Student: The target is a winged helix DNA-binding domain-containing protein from Actinomycetes, with this sequence: MGHLRPGLDGGVGDRGAAVLRGRLDEAARMSHPRHDLDPIVHTPARFSILALLAAVDRAEFRLVRDTVELSDSALSQHLTTLEKADYVTVRKTQTGRRTTTWIALTRKGRTAFTRHVEILNQIANTDPPAQRAG

The starting design is a 70-residue minibinder: PSIRRVLRRMREAFTAWFRYEAATSDEDGDGLSASEERSYARRMLRRLRTYLAKYFGFDDDDDDFDALLA

The two are predicted to dock like this:
């Protein structure tokens, strides 16, 4: 039986905006921090990429790929998503016959990631072990 | 910026994610558990330590790193 094909035109455009607006309305009614999670950041692969970049500021494509255990094509797709959100920049340099691709975290990307971690901690405190709240 | 500080910042980010996963208890069926995500994060941090030590030289402290991840 066939494999599930990876999605194709998921519609980051109008459909994404409508879904986001609906979620904001729900958050206002429910007051639950889970509804504030940035869907661009809250994917295991992209969270890992951003965590790495927040720690080192910039890295070669190969370092990011091998550290996060992604294929070239998967990392490229995630970087395109992050670049469209202005969370990272992707810059190529040529040294001799070697091309090096550098990925760097933007200020907007650092702010988005830092806020995401804060929200994760807030959600964890709301359903606590309560030790952090003291 | 020391390798130790870099790795600590990453560990803190993943700790937030794991605490969120534990608090929501949101296993959607096939066992992508917090344990598997912690194993993935540990592997990633080890690879980063190795690359940072190789790329920047000798700012590698294996004993402290292993203790942090144990």

Where do they meet?

Tutor: On a largely helical, nonpolar face of the target. The binder's first helix lays M10, F14, W17 and Y20 along a strip that includes target L52, A51, F47, H42 and L120. Its second helix covers target S48 and the more polar stretch from D66 to E69. All the structures here come from modelling, and the effects on binding are predicted from those modelled interfaces, with nothing measured.

Student: Taking the starting design as the template, what does F58Y do?

Tutor: Binder F58 sits in a loop and has no lasting contact with the target. The substitution is predicted to be neutral, so the template stays. The tyrosine is also out of reach, which presumably leaves its hydroxyl nothing to bind. Binder Y40 picks up target S48, to no evident effect.

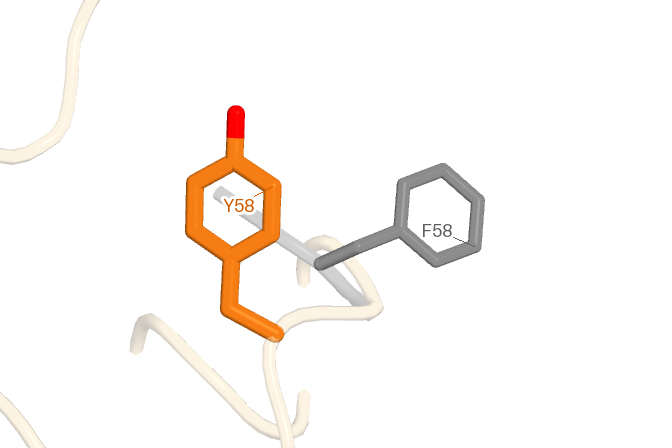
F58Y, with the old side chain gray and the new one orange; target residues, blue in these close-ups, are too distant to be drawn. In every panel, a dashed line is a polar contact in that particular model; the discussion ignores those that don't recur across predictions.

Student: What about W17I, R19H and L48I together?

Tutor: Binder W17 rests on target H42, P44, F47 and L120. R19 touches target A124 and hydrogen-bonds to N125, while binder L48 meets target L52. Predicted affinity falls sharply, and the mutant is dropped. It has no reliable modelled pose. Losing the broad tryptophan ring is a plausible cause, but the three substitutions cannot be separated.

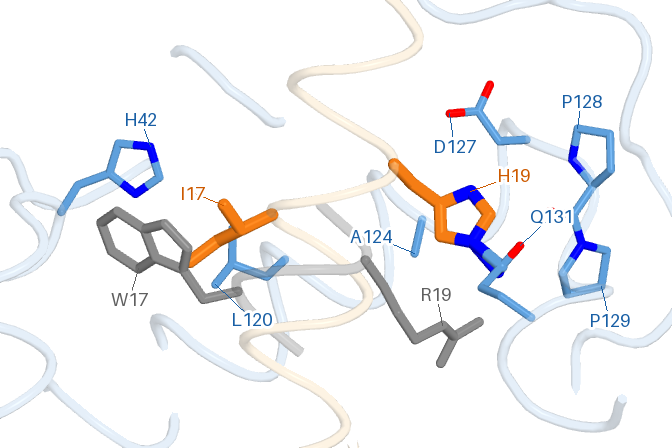
W17I and R19H, with target residues including H42, L120 and A124.

Student: And the combination of V6I, E37F and Y55R?

Tutor: Binder V6 touches target A55, E37 has no steady partner, and Y55 only grazes target E60 and W102. This mutant is predicted to be beneficial and becomes the template. I6 reaches target V56 as well as A55, F37 settles against target P44, and R55 makes no lasting contact. Binder Y40 also gains target S48. Added nonpolar packing probably helps, though no single substitution can take the credit.

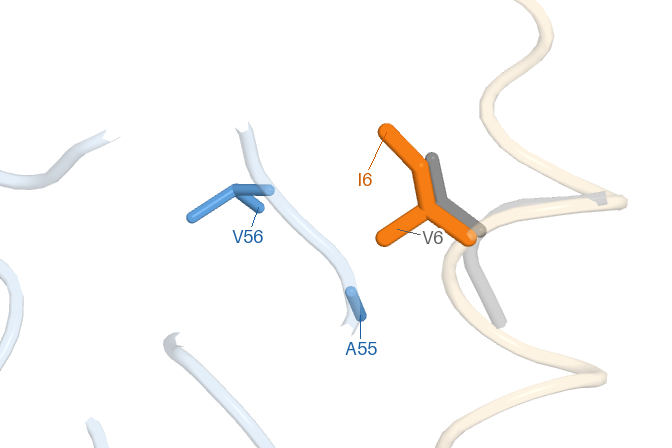
V6I with target A55 and V56, the old binder overlaid on the new pose.

Student: How does M44V fare?

Tutor: Binder M44, on the second helix, spans target S48, T67 and V68. Predicted affinity holds level, and methionine stays. The shorter valine keeps only T67, so the other two contacts seem dispensable.

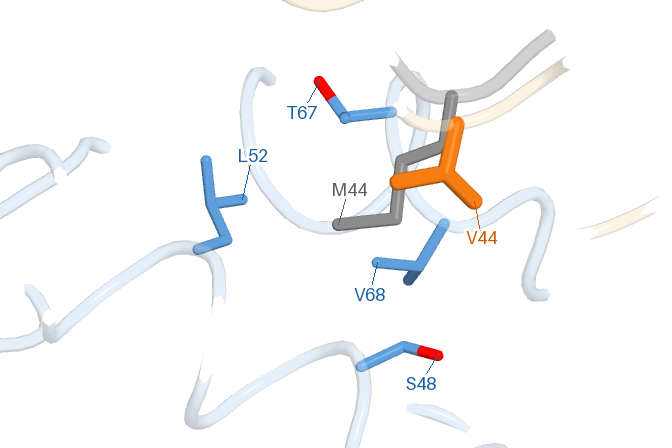
M44V with target S48, L52, T67 and V68.

Student: What happens with A13V?

Tutor: Binder A13 faces target F47 and F113 from the first helix. The change is expected to make little difference and is not kept. Valine adds target V117, and binder F14 gains target A51. There appears to be room here, but filling it brings no clear reward.

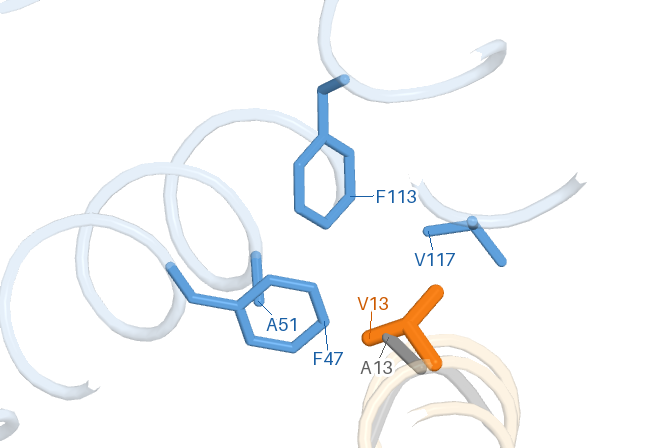
A13V with target F47, A51, F113 and V117.

Student: Does A23V behave differently?

Tutor: Binder A23, late in the first helix, leans on target A124. The prediction is neutral, leaving the template as it is. Valine meets the same lone partner, so its extra carbons probably cover little new surface.

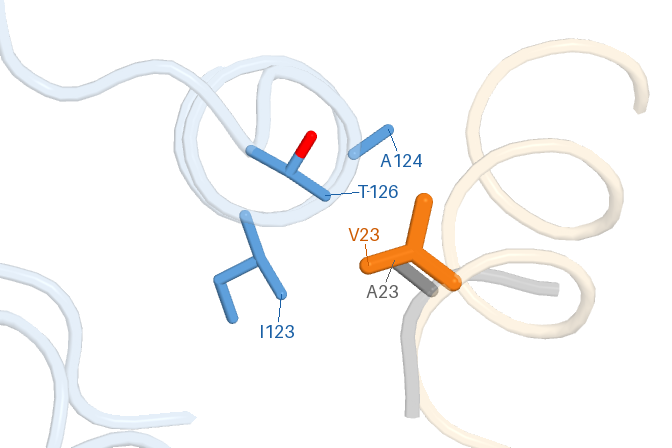
A23V with target I123, A124 and T126, the old binder superimposed on the new pose.

Student: What is the effect of Y20E?

Tutor: Binder Y20 nestles among target L37, H42, L120 and I123. The substitution is predicted to be strongly deleterious and is rejected. No trustworthy pose emerges. Glutamate likely fails in two ways: it removes a ring that covers nonpolar side chains, and it puts a charge where shedding water is costly.

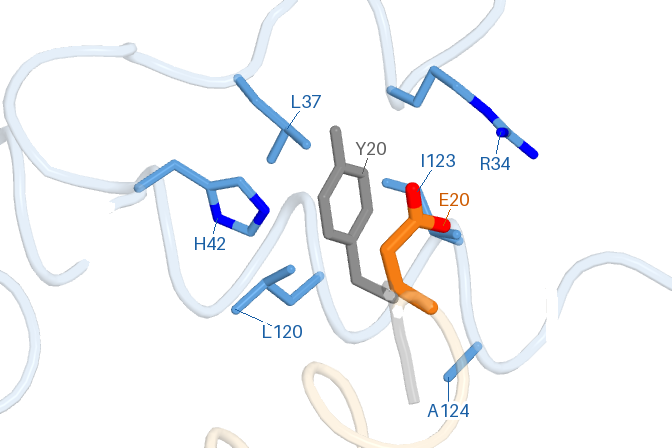
Y20E with target R34, L37, H42, L120, I123 and A124.

Student: What about I6T?

Tutor: Binder I6 lies against target A55 and V56. Predicted affinity scarcely moves, and isoleucine remains. Threonine holds A55 and lets go of V56. That suggests the V56 contact matters little, and that the earlier triple mutant may owe more to its other substitutions.

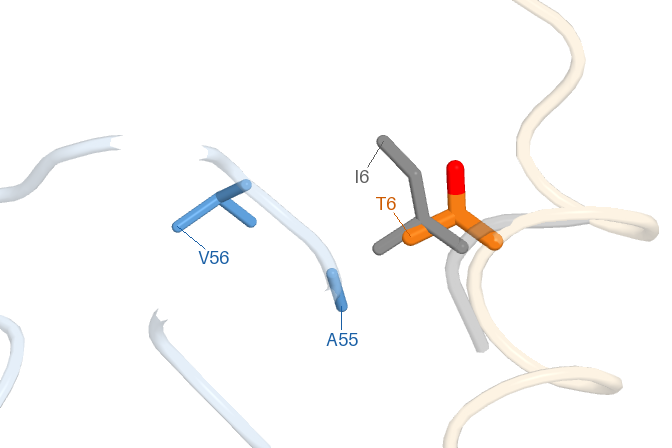
I6T with target A55 and V56.

Student: How do W17M, R19N and D26E do as a set?

Tutor: In this template, binder W17 covers target H42, T43, P44, F47 and L120. R19 hydrogen-bonds to target N125, and D26, in a loop, has no stable contact. The set is expected to hurt, so it is discarded. M17 retains H42, F47 and L120 but loses T43 and P44. N19 merely brushes target A124, as E26 does P129. The pose shifts, and binder I6 leaves target V56. A flexible methionine probably cannot match the flat ring's coverage, though the other changes may contribute.

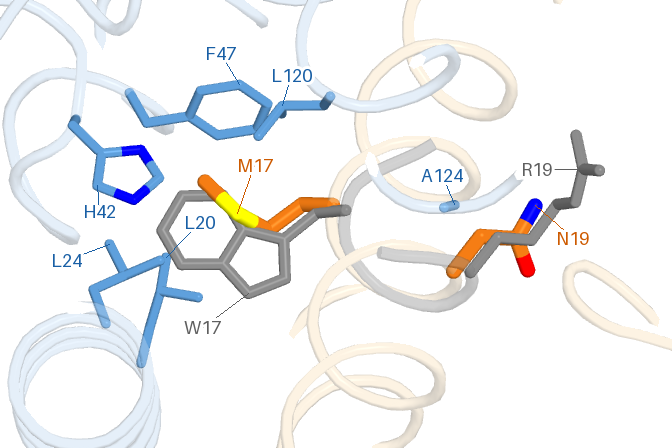
W17M and R19N with target residues including H42, F47, L120 and A124, the old binder overlaid on the new pose.

Student: And F14M?

Tutor: Binder F14 presses on target F47 and S48 from the middle of the first helix. Predicted affinity rises, and this mutant is the new template. Methionine has the same two partners, while binder M10 loses target A55, so the contacts do not explain the gain. Perhaps a flexible chain fits this spot more easily than a rigid ring.

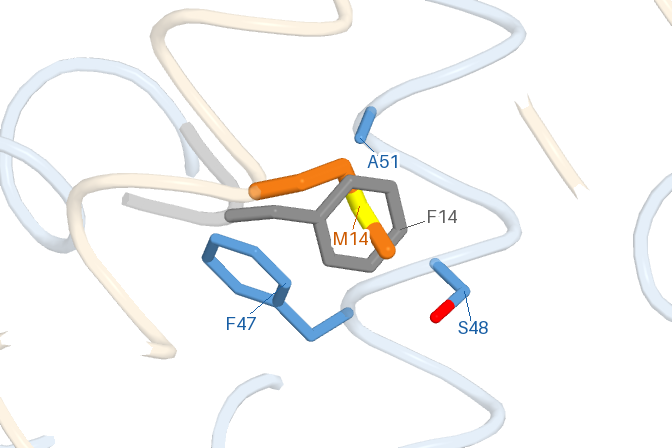
F14M with target F47, S48 and A51.

Student: What does A13L do in that background?

Tutor: Binder A13 now touches only target F113. Leucine is predicted to be neutral and is not carried forward. It extends to target A51 and V117 as well. As with valine, having more neighbours apparently need not mean a better interface.

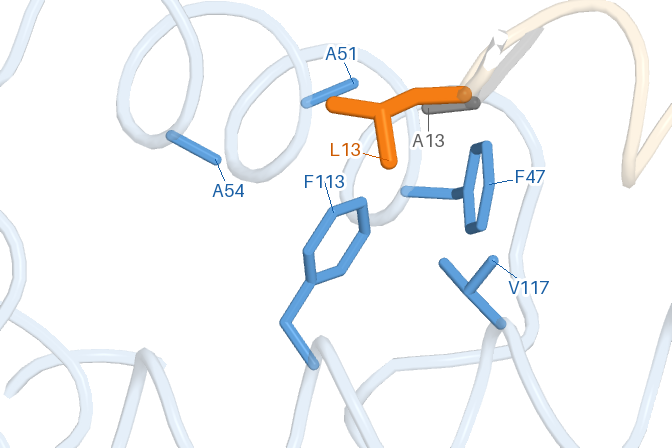
A13L with target F47, A51, A54, F113 and V117.

Student: How about A23I?

Tutor: Binder A23 still rests on target A124. Isoleucine is expected neither to help nor to hurt, so alanine stays. A124 remains the only partner, which fits a position on the rim, where bulk is tolerated but has little to bury.

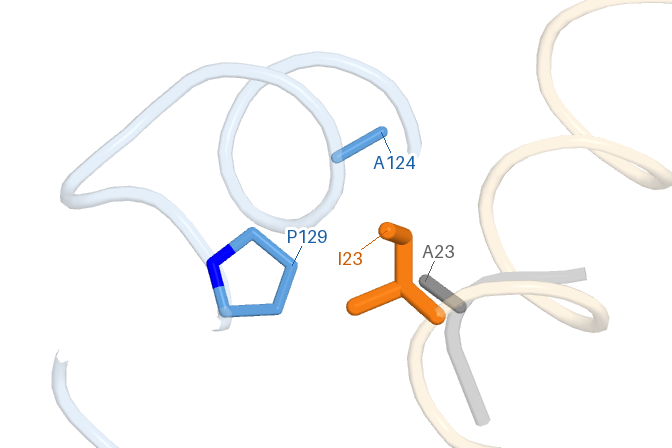
A23I with target A124 and P129.

Student: What comes of R19S?

Tutor: Here binder R19 only skims target N121 and A124. Predicted affinity is essentially unchanged, and arginine is retained. Serine just grazes A124. The long charged chain seems unnecessary, which makes position 17 the stronger suspect in the two mutants that changed both.

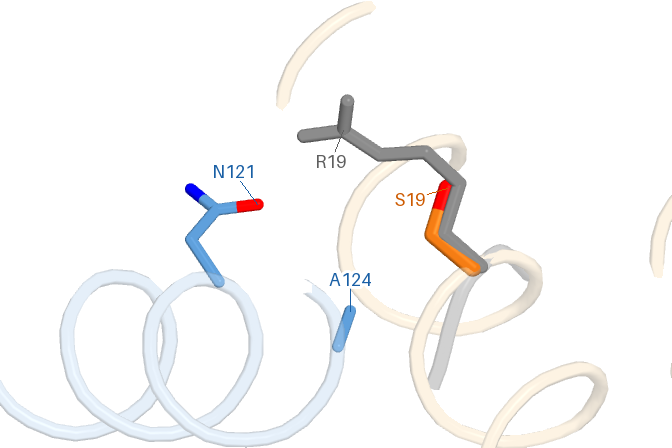
R19S with target N121 and A124.

Student: What about I6L, Y40M and R43K together?

Tutor: Binder I6 touches target A55. Y40 lies on target S48 and V68 and hydrogen-bonds to the V68 backbone, while R43 forms a salt bridge with target E69. The trio is predicted to be deleterious and is set aside. L6 keeps A55, but M40 hardly reaches S48 and K43 has no steady contact, although binder F37 gains target F47. Methionine lacks the hydroxyl, and lysine is shorter than arginine, with fewer hydrogen-bond donors. The lost polar links are the likely cause, though neither is tested alone.

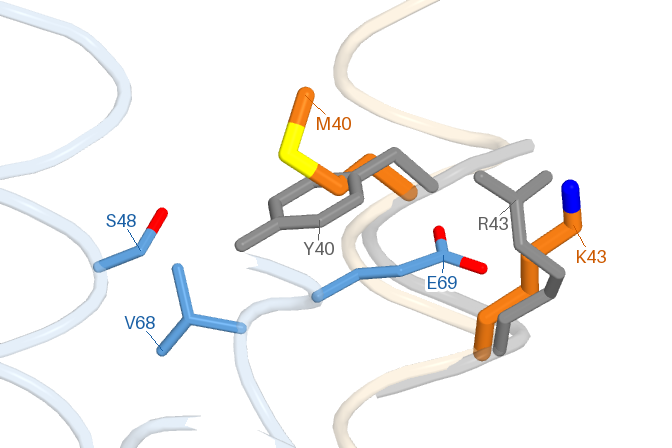
Y40M and R43K with target S48, V68 and E69.

Student: How does M10F turn out?

Tutor: Binder M10 sits on target A51 and L52. The substitution is expected to help, and it joins the template. Phenylalanine keeps both partners, while binder Y40 loses target S48. No new contact accounts for the gain, but a broad ring may cover this nonpolar patch more fully.

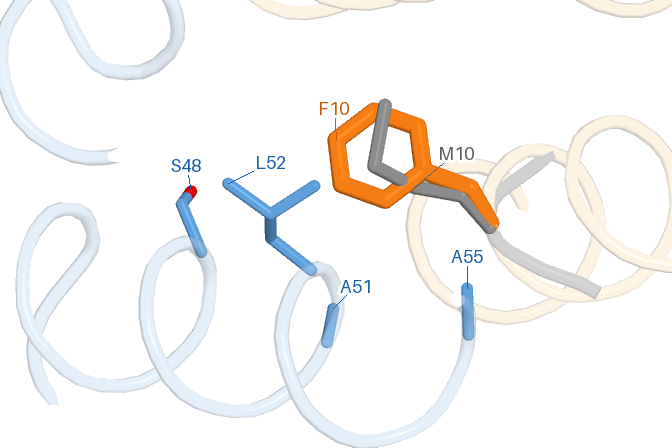
M10F with target S48, A51, L52 and A55.

Student: And F56Y?

Tutor: Binder F56, on the second helix, has no persistent contact with the target. The predicted effect is neutral, and the template stands. Tyrosine finds no partner either, so the added hydroxyl probably goes unnoticed at the interface.

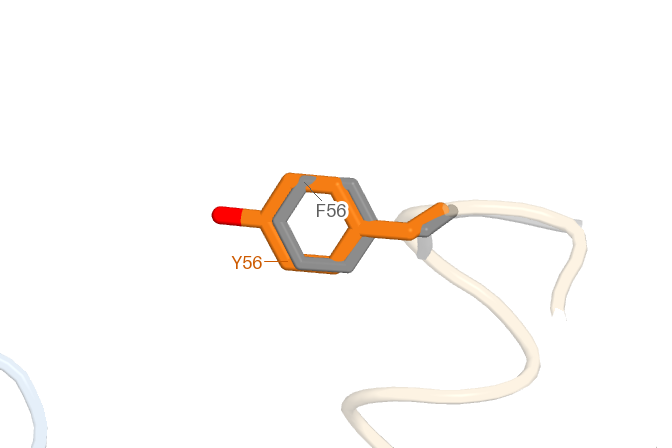
F56Y, with the old binder overlaid on the new pose and no target residue near enough to draw.

Student: What does R19S do now that the binder has F10?

Tutor: Binder R19 makes only glancing contact with target A124. Once again predicted affinity stays about level, and the substitution is not adopted. Serine brushes the same residue, consistent with a peripheral position.

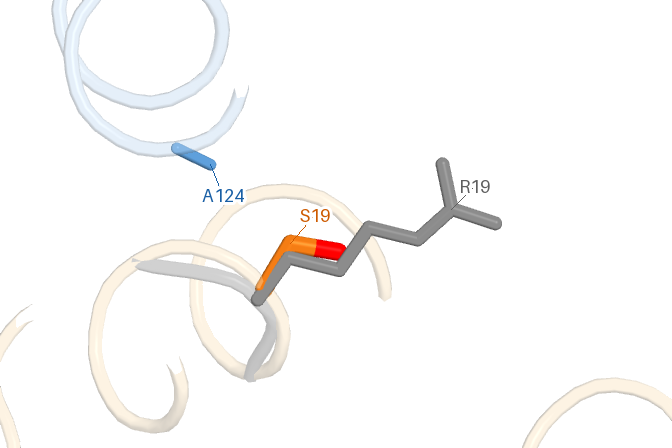
R19S with target A124.

Student: Which design comes out best overall?

Tutor: The template carrying V6I, M10F, F14M, E37F and Y55R. It is predicted to bind far better than the starting design, with a confidently modelled interface. Its sequence is: PSIRRILRRFREAMTAWFRYEAATSDEDGDGLSASEFRSYARRMLRRLRTYLAKRFGFDDDDDDFDALLA

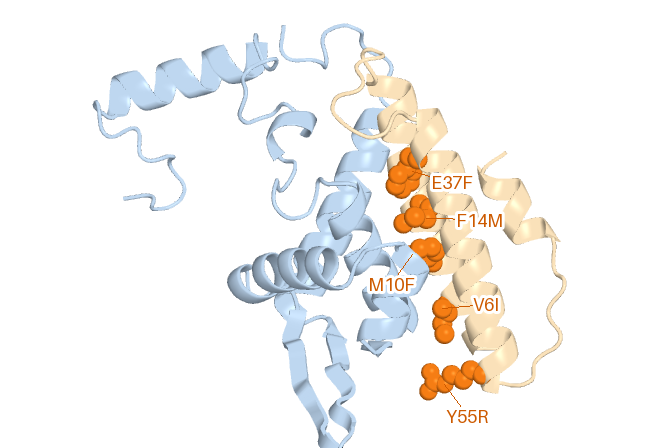
The final complex, with the target pale blue, the binder pale orange and the side chains that differ from the start as orange spheres.

Student: So what does this target want from a binder?

Tutor: The predictions favor a nonpolar stripe along the first helix, with each side chain shaped to its spot. Binder Y20 has the clearest support, filling the pocket of target L37, H42, L120 and I123, and hydrogen-bonding to H42 in the final model. Beside it, W17 spreads from target H42 to F47 and L120, though its importance is inferred from combined mutants. Position 10 prefers phenylalanine to methionine over target A51 and L52, while position 14 prefers the reverse against target F47.

On the second helix, they favor keeping Y40 for the backbone of target V68 and R43 for target E69. Binder F37 on target P44 is plausibly useful, but never tested alone.

Avoid a negative charge at binder position 20, and be wary of shrinking W17 or giving up Y40 and R43 together. Little predicted gain comes from extra bulk at 13 or 23, or from hydroxyls at 56 or 58, while 6, 19 and 44 each tolerate a smaller side chain.